Interviewer: The target is a DUF1652 domain-containing protein from Pseudomonas: MRNRVERMSLCSYVQAFFPMNFDVTLDRSDVNPDHRVLTVRDAVTHNTAVYEGPLLAIIDICSMGDIAARMCSQLAEQATGPRKSHLEMRQRA

The starting nanobody, numbered sequentially along its chain, is: QVQLVETGGGLVQAGGSLRLSCAASGRPLSRYTVAWFRQAPGTEREFVALINLAGDTNYADSVKGRFVISRDNDKNMAYLQMNSLKSEDTAIYYCGAYYSLTPSLSTSAKYYAYWGQGTQVTVSS

Co-folded model of the target and the binder:
């Protein structure tokens, strides 16, 4: 039997995948109605990462976990400076 | 911490053309969605055009068929070619960017974490 009081809102559910000091927003895509736009901003560095994809990928706990891990990794990478960025560009040539 | 600098603004007659450039430093622009926005006095910033990391583009209806956004990843530059200019195109033009895990075509200014200082475009009739 479902308990309505225990169900999280979609926004609260998504927020739980990120540190509490990250600003997390979830919008409908203005281009594809089946897509959502997830924006995460580190309140300390002000760096931002964005994910756009199908709502189903966000609802699924495993794929949302992967999305969150990738976004957090990118935000950490943005904070470390350009030296790593130059090396990564050359490696991927 | 990508930094953006716009150049190429100026005065041009209606019907004329102008090319804006956006030079990026600090991070490779190829990993970012890059866009042009514009702002006339007393208005909010208005989306003009974007190019995402996959090379897909999106344009405001008011500029479709007249403006072309492009990117040169080797030079870390983005461009806005503006043709058939009209007096209503007069504005400060801003280059903006955000990192996206996936190609996005979303146009809202709130996604753009990094902005240049802007360049004035004035179209005389």
């Amino acid at each position: 039997m479902r308990n309505r009081v225990e169900r999280m809102s979609l926004c609260s559910y998504v927020q739980a995948f990120f540190p509490m000091n990250f600003d997390v927003t979830l919008d409908r895509s203005d281009v594809n109605p089946d897509h959502r736009v997830l924006t995460v901003r580190d309140a300390v560095t002000h760096n931002t990462a964005v994910y756009e994809g199908p709502l189903l990928a966000i609802i699924d706990i495993c794929s949302m976990g992967d999305i969150a891990a990738r976004m957090c990794s990118q935000l950490a990478e943005q904070a470390t400076g350009p030296r790593k960025s130059h090396l990564e560009m050359r490696q991927r040539a | 911490q990508v930094q953006l600098v716009e150049t190429g603004g100026g005065l041009v007659q209606a019907g004329g053309s102008l090319r804006l450039s956006c030079a990026a430093s600090g991070r490779p622009l190829s990993r970012y969605t890059v866009a042009w926005f514009r702002q006339a006095p007393g208005t909010e910033r208005e989306f003009v055009a974007l190019i995402n990391l996959a090379g897909d583009t999106n344009y405001a209806d008011s500029v479709k068929g007249r403006f072309v956004i492009s990117r040169d990843n080797d030079k870390n530059m983005a461009y806005l070619q503006m043709n058939s200019l009209k007096s209503e195109d007069t504005a400060i033009y801003y280059c903006g960017a955000y990192y996206s895990l996936t190609p996005s075509l979303s146009t809202s200014a709130k996604y753009y974490a990094y902005w240049g200082q802007g360049t004035q475009v004035t179209v005389s009739s």

All structures here are computed, so every effect on binding is a prediction rather than a measurement.

What does the binder change S100->K do?

Designer: This mutant is predicted to bind far more weakly. S100, in CDR3, only grazes target V50, and with lysine there the binder has no reliable placement. A long, charged side chain may not fit where serine does. The starting design remains the parent sequence, the best so far on which each mutant is built.

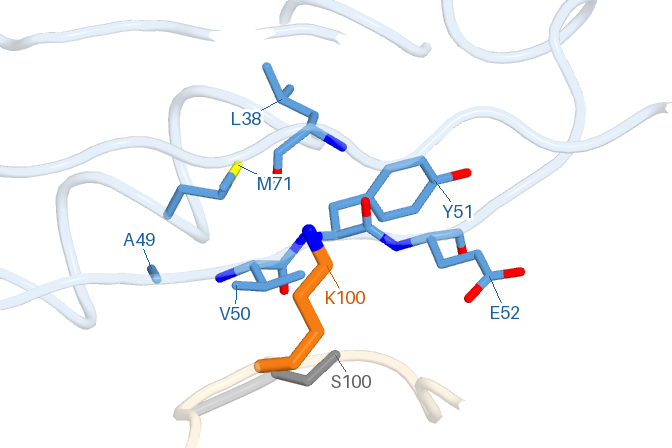
S100->K laid onto the parent sequence's pose, with the old side chain gray, the new one orange and target residues, including V50, Y51 and M71, blue. Dashes in these pictures mark polar contacts in a single prediction; the text follows the consensus of the predictions, so the two can differ.

Interviewer: What about L53->I, in CDR2?

Designer: It is a better predicted binder. Neither leucine nor isoleucine makes lasting contact with the target, so the contacts don't explain the gain. I53 joins the parent sequence.

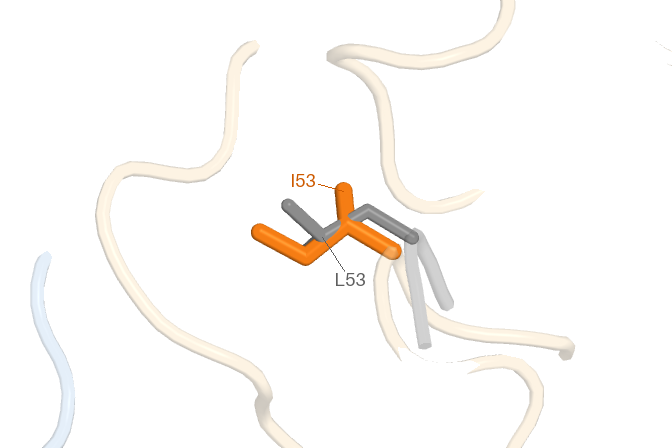
L53->I, with no target residue near enough to show.

Interviewer: How does Y99->L in CDR3 fare?

Designer: This mutant is expected to be a stronger binder, and the change is kept. Like tyrosine, leucine rests against target A49, Q74 and Q78 and shares a backbone hydrogen bond with strand residue V50. Tyrosine's hydrogen bond to Q74 goes, but binder R31 gains a salt bridge to target E77, binder Y32 bonds to Q78, and the binder's S100 backbone bonds to Q74. The smaller hydrophobic side chain may let these residues settle against the target helix.

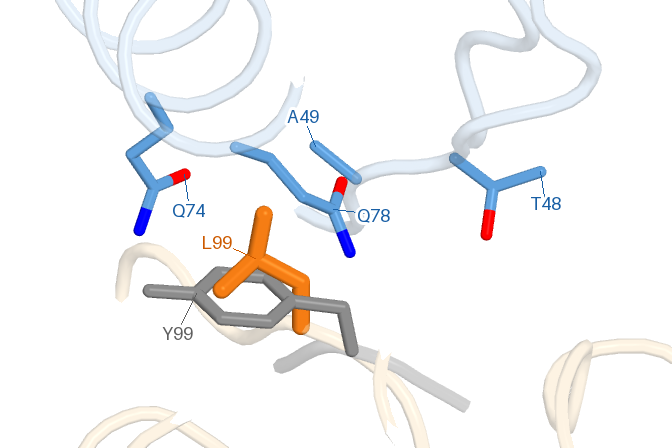
Y99->L beside target A49, Q74 and Q78.

Interviewer: And R27->S in CDR1 together with S104->R in CDR3?

Designer: The pair makes a poorer predicted binder and is dropped. Binder R27 lies against target Q78 and G81 and bonds to the Q78 backbone, while serine holds no lasting contact. At binder position 104, arginine trades a hydrogen bond to target E52 for a salt bridge and adds packing against V37 and V50. However, binder L105 leaves target V31, and binder S106 loses its bonds to S29 and E52. Either change could be responsible.

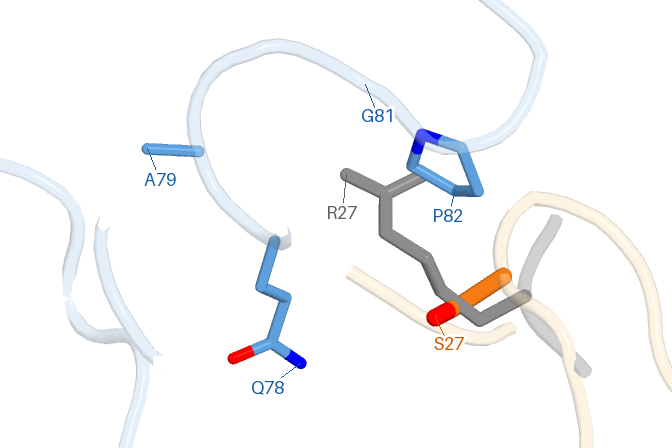
R27->S near target Q78 and G81.

Interviewer: What happens with L101->G in CDR3?

Designer: It is predicted to bind much more weakly, so leucine stays. L101 pairs its backbone with target V50 and nestles against Y51, R70 and Q74, whereas the glycine mutant has no dependable pose. Glycine removes the packing surface and probably loosens the backbone that pairs with the strand.

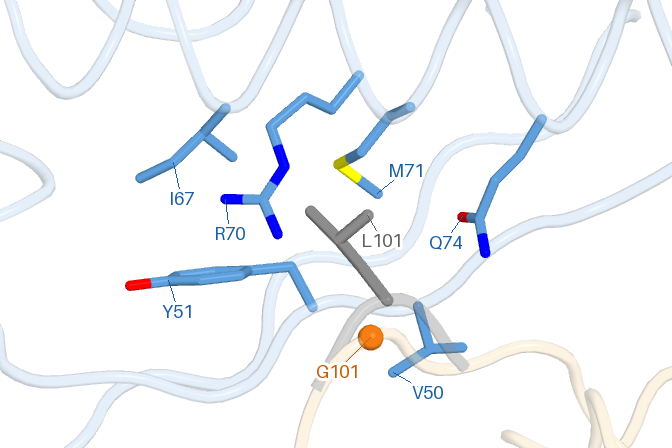
L101->G laid onto the parent sequence's pose, near target V50, Y51, R70 and Q74.

Interviewer: What about S100->T with S106->W, both in CDR3?

Designer: This is a far poorer predicted binder, and neither change is kept. In the parent sequence, the S100 backbone bonds to target Q74, and S106 bonds to target S29 and E52. The mutant cannot be placed with confidence. Tryptophan may crowd a small polar site, though threonine's extra methyl group could also contribute.

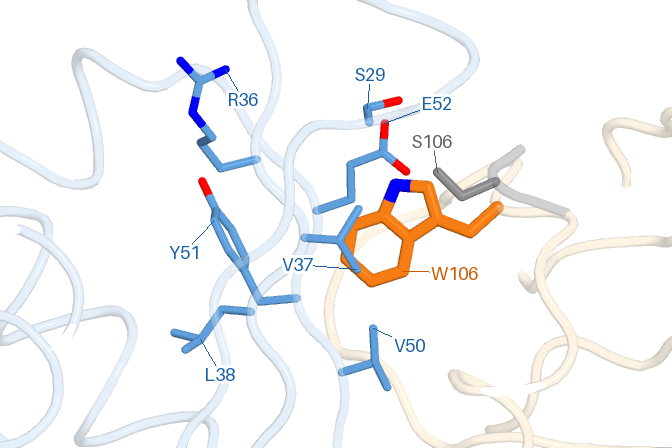
S106->W laid onto the parent sequence's pose, near target S29, V37 and E52.

Interviewer: Further along CDR3, what does Y111->V do?

Designer: The mutant is expected to be a much weaker binder, so tyrosine stays. Y111 hydrogen-bonds to target D27 and leans on V37, while valine only brushes V37, T39 and V50. Binder L105 gains a backbone bond to target E52, but S106 loses its bonds to S29 and E52. Valine may be too short to cover this strand surface.

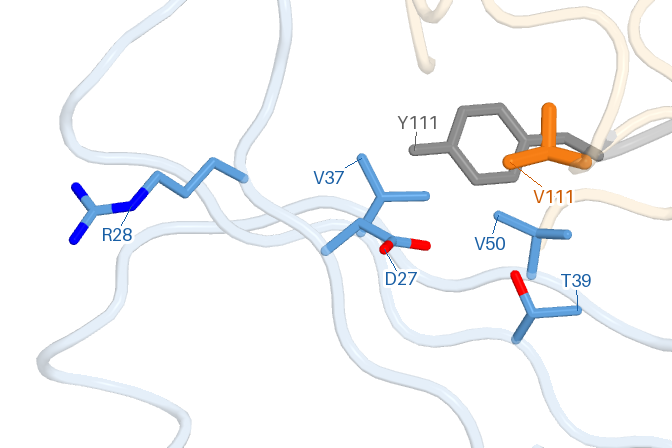
Y111->V facing target D27, V37, T39 and V50.

Interviewer: How about S100->F combined with L101->R?

Designer: That mutant is predicted to bind far more weakly and is set aside. No trustworthy pose replaces the one where binder S100 bonds to target Q74 and binder L101 meets V50, Y51, R70 and Q74. Bulk at 100 or positive charge near target R70 could be the cause, but the pair doesn't separate them.

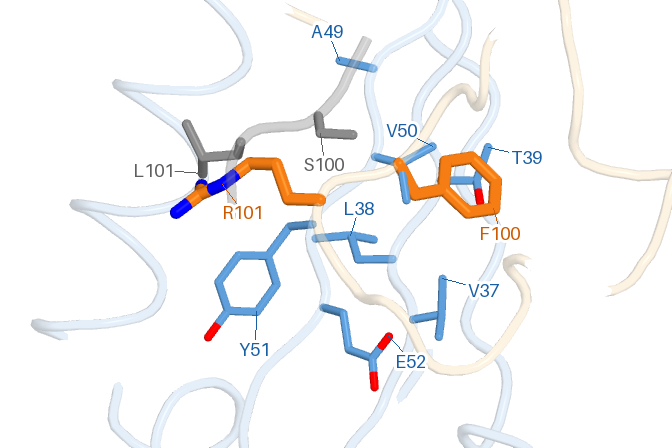
S100->F and L101->R laid onto the parent sequence's pose, near target V37, A49, V50 and Y51.

Interviewer: What does Y111->K give?

Designer: It is predicted to bind about as tightly, and the parent sequence stands. Lysine lacks tyrosine's bond to target D27 but lies against V37 and V50, presumably using its hydrocarbon stem. Binder R27 and Y114 lose bonds to target Q78, and binder L105 leaves target V31, with no evident net cost.

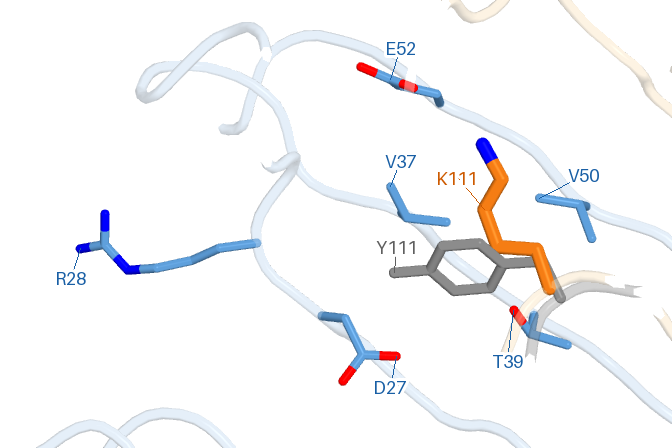
Y111->K beside target D27, V37 and V50.

Interviewer: And T107->R, also in CDR3?

Designer: This is neither a better nor a poorer predicted binder, so threonine stays. T107 hydrogen-bonds to target loop residue D30, while arginine finds no steady partner. Binder S106 loses its bond to target S29, and the L105 backbone gains one to target E52. The D30 bond seems dispensable, or its loss is offset.

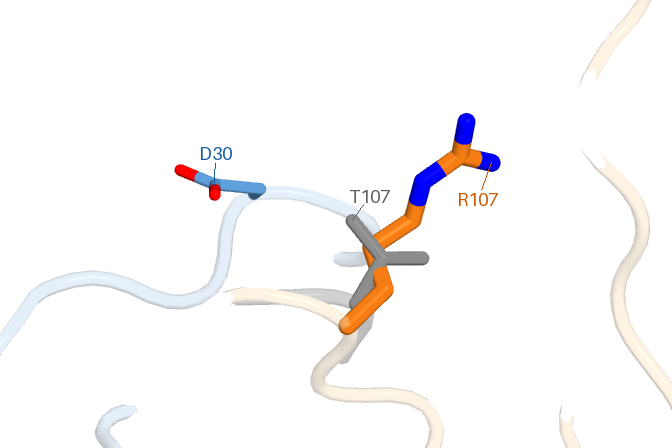
T107->R near target D30.

Interviewer: Next door, what about S106->D?

Designer: A much weaker binder is expected, and serine is retained. S106 bonds to target S29 and E52, but with aspartate the model finds no convincing arrangement. A plausible reason is repulsion between the new negative charge and target E52 and D30.

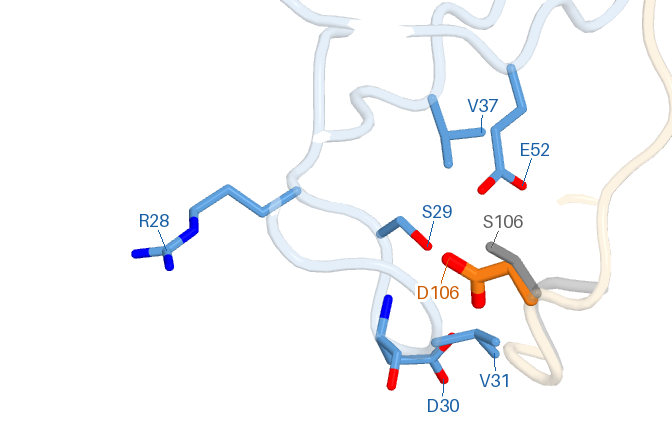
S106->D laid onto the parent sequence's pose, near target S29, D30 and E52.

Interviewer: How does Y111->L compare?

Designer: It is an equally good predicted binder, or close to it, and the parent sequence is unchanged. Leucine keeps the packing against target V37 without bonding to D27. That suggests hydrophobic reach matters more here than tyrosine's hydroxyl.

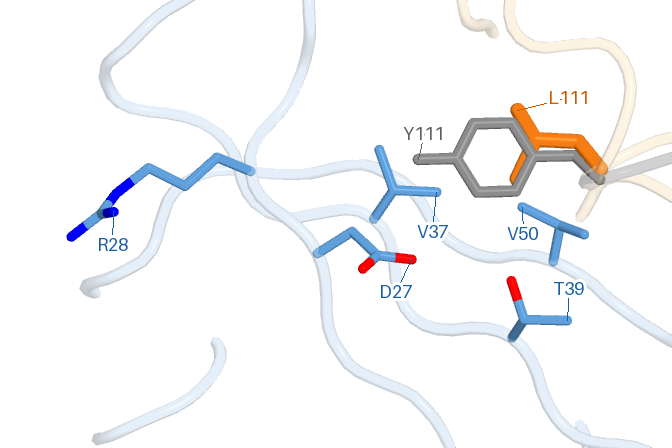
Y111->L beside target D27 and V37.

Interviewer: And Y111->R?

Designer: It is predicted to bind more weakly and isn't adopted. Arginine still rests on target V37 and turns the D27 hydrogen bond into a salt bridge. Yet binder R31 loses its salt bridge to target E77, and binder S106 loses its bonds to S29 and E52. Those losses may outweigh the new charge pair.

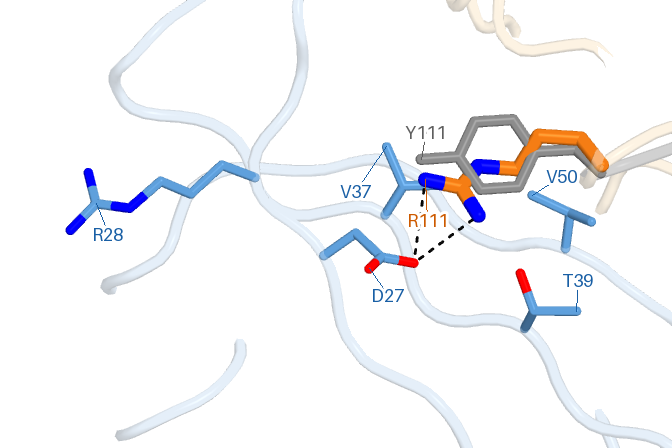
Y111->R near target D27, R28 and V37.

Interviewer: What happens with Y111->S?

Designer: Serine makes a far poorer predicted binder, so Y111 remains. It bonds to target T39 but gives up D27 and V37. Binder L105 gains a backbone bond to target E52, while S104 and S106 lose their bonds to it, and S106 also releases target S29. As with valine, a short side chain seems to leave this part of the loop unsupported.

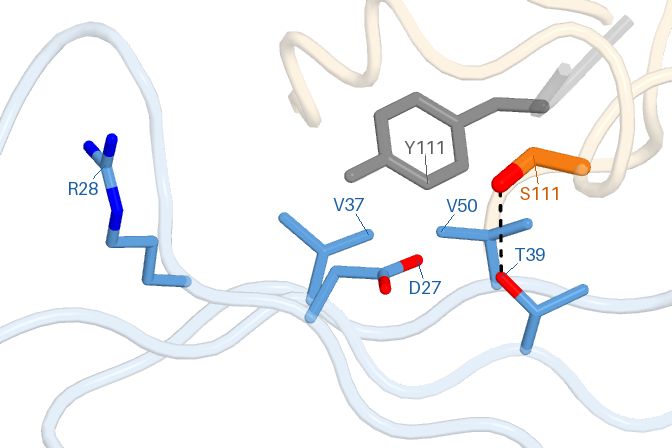
Y111->S facing target D27, V37 and T39.

Interviewer: What about R31->T in CDR1 with Y98->R in CDR3?

Designer: This mutant is predicted to bind more tightly, and both changes enter the parent sequence. Binder T31 has no lasting contact where arginine formed a salt bridge with target E77. Binder R98 lies against target V50, as tyrosine did. These contacts don't account for the gain, and neither change can be credited alone.

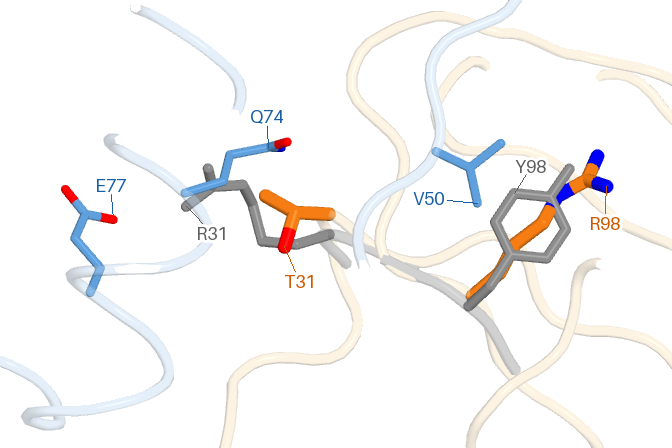
R31->T and Y98->R with target V50, Q74 and E77.

Interviewer: How do S108->T and Y114->F, both in CDR3, fare together?

Designer: The mutant is expected to be a far weaker binder and is discarded. Binder position 108 only skims target D30 either way. Y114 bonds to the target's T48 backbone and to Q78, whereas phenylalanine hardly reaches Q78. Binder R27 also loses a bond to the target's E77 backbone. The missing hydroxyl is a plausible cause, but its effect isn't isolated.

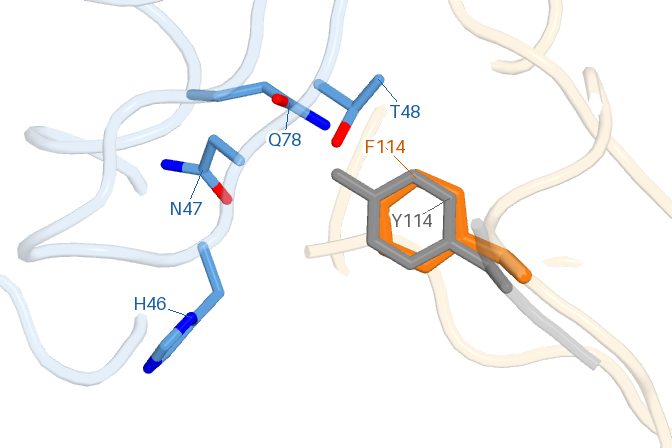
Y114->F near target N47, T48 and Q78.

Interviewer: What does Y32->R in CDR1 do?

Designer: It gives a much poorer predicted binder, so tyrosine stays. Both residues hydrogen-bond to target Q78, but with arginine, binder A113 and Y114 lose their hold on target T48. The aromatic ring may help position that end of CDR3.

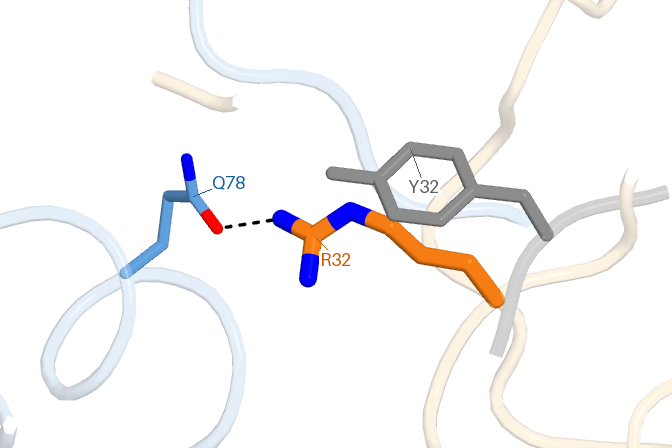
Y32->R beside target Q78.

Interviewer: And D56->S in CDR2?

Designer: It is predicted to bind about as tightly as the parent sequence, which keeps D56. Neither residue steadily touches the target, which fits the lack of an effect.

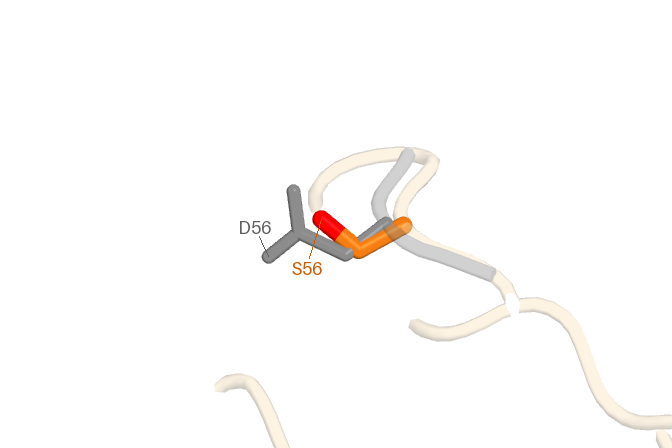
D56->S, with no target residue close enough to draw.

Interviewer: Which design comes out best overall?

Designer: The one carrying R31->T, L53->I, Y98->R and Y99->L. It is a far better predicted binder than the start, though its interface is modelled with only moderate confidence. Its sequence is: QVQLVETGGGLVQAGGSLRLSCAASGRPLSTYTVAWFRQAPGTEREFVALINIAGDTNYADSVKGRFVISRDNDKNMAYLQMNSLKSEDTAIYYCGARLSLTPSLSTSAKYYAYWGQGTQVTVSS

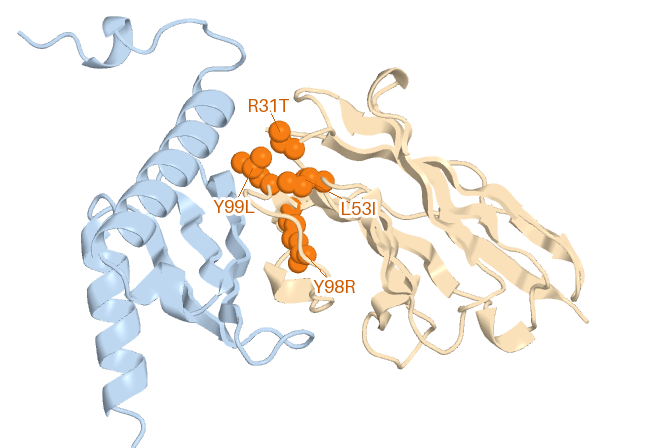
The whole final complex, with the target pale blue, the binder pale orange and side chains that differ from the start as orange spheres.

Interviewer: So what does this target want from a binder?

Designer: The predictions favor a CDR3 that pairs its backbone with the target strand at V50. Leucines at binder positions 99 and 101 pack against that strand and the adjacent helix, with a small serine between them. Further along, they favor small hydroxyl side chains at 104 and 106, facing target E52. Every mutant modelled as losing the bond from S106 to E52 is a poorer predicted binder.

Binder position 111 appears to need enough reach to cover target V37, which tyrosine, leucine and lysine supply about equally well. The favored design also keeps tyrosines at 32 and 114, bonded to target Q78. It carries I53 and the T31 and R98 pair too, although contacts don't explain their benefit.

In the binder, the predictions argue against lysine at 100, glycine at 101, aspartate at 106, arginine at 32, and valine, serine or arginine at 111. They also caution against adding a salt bridge at the expense of neighboring hydrogen bonds.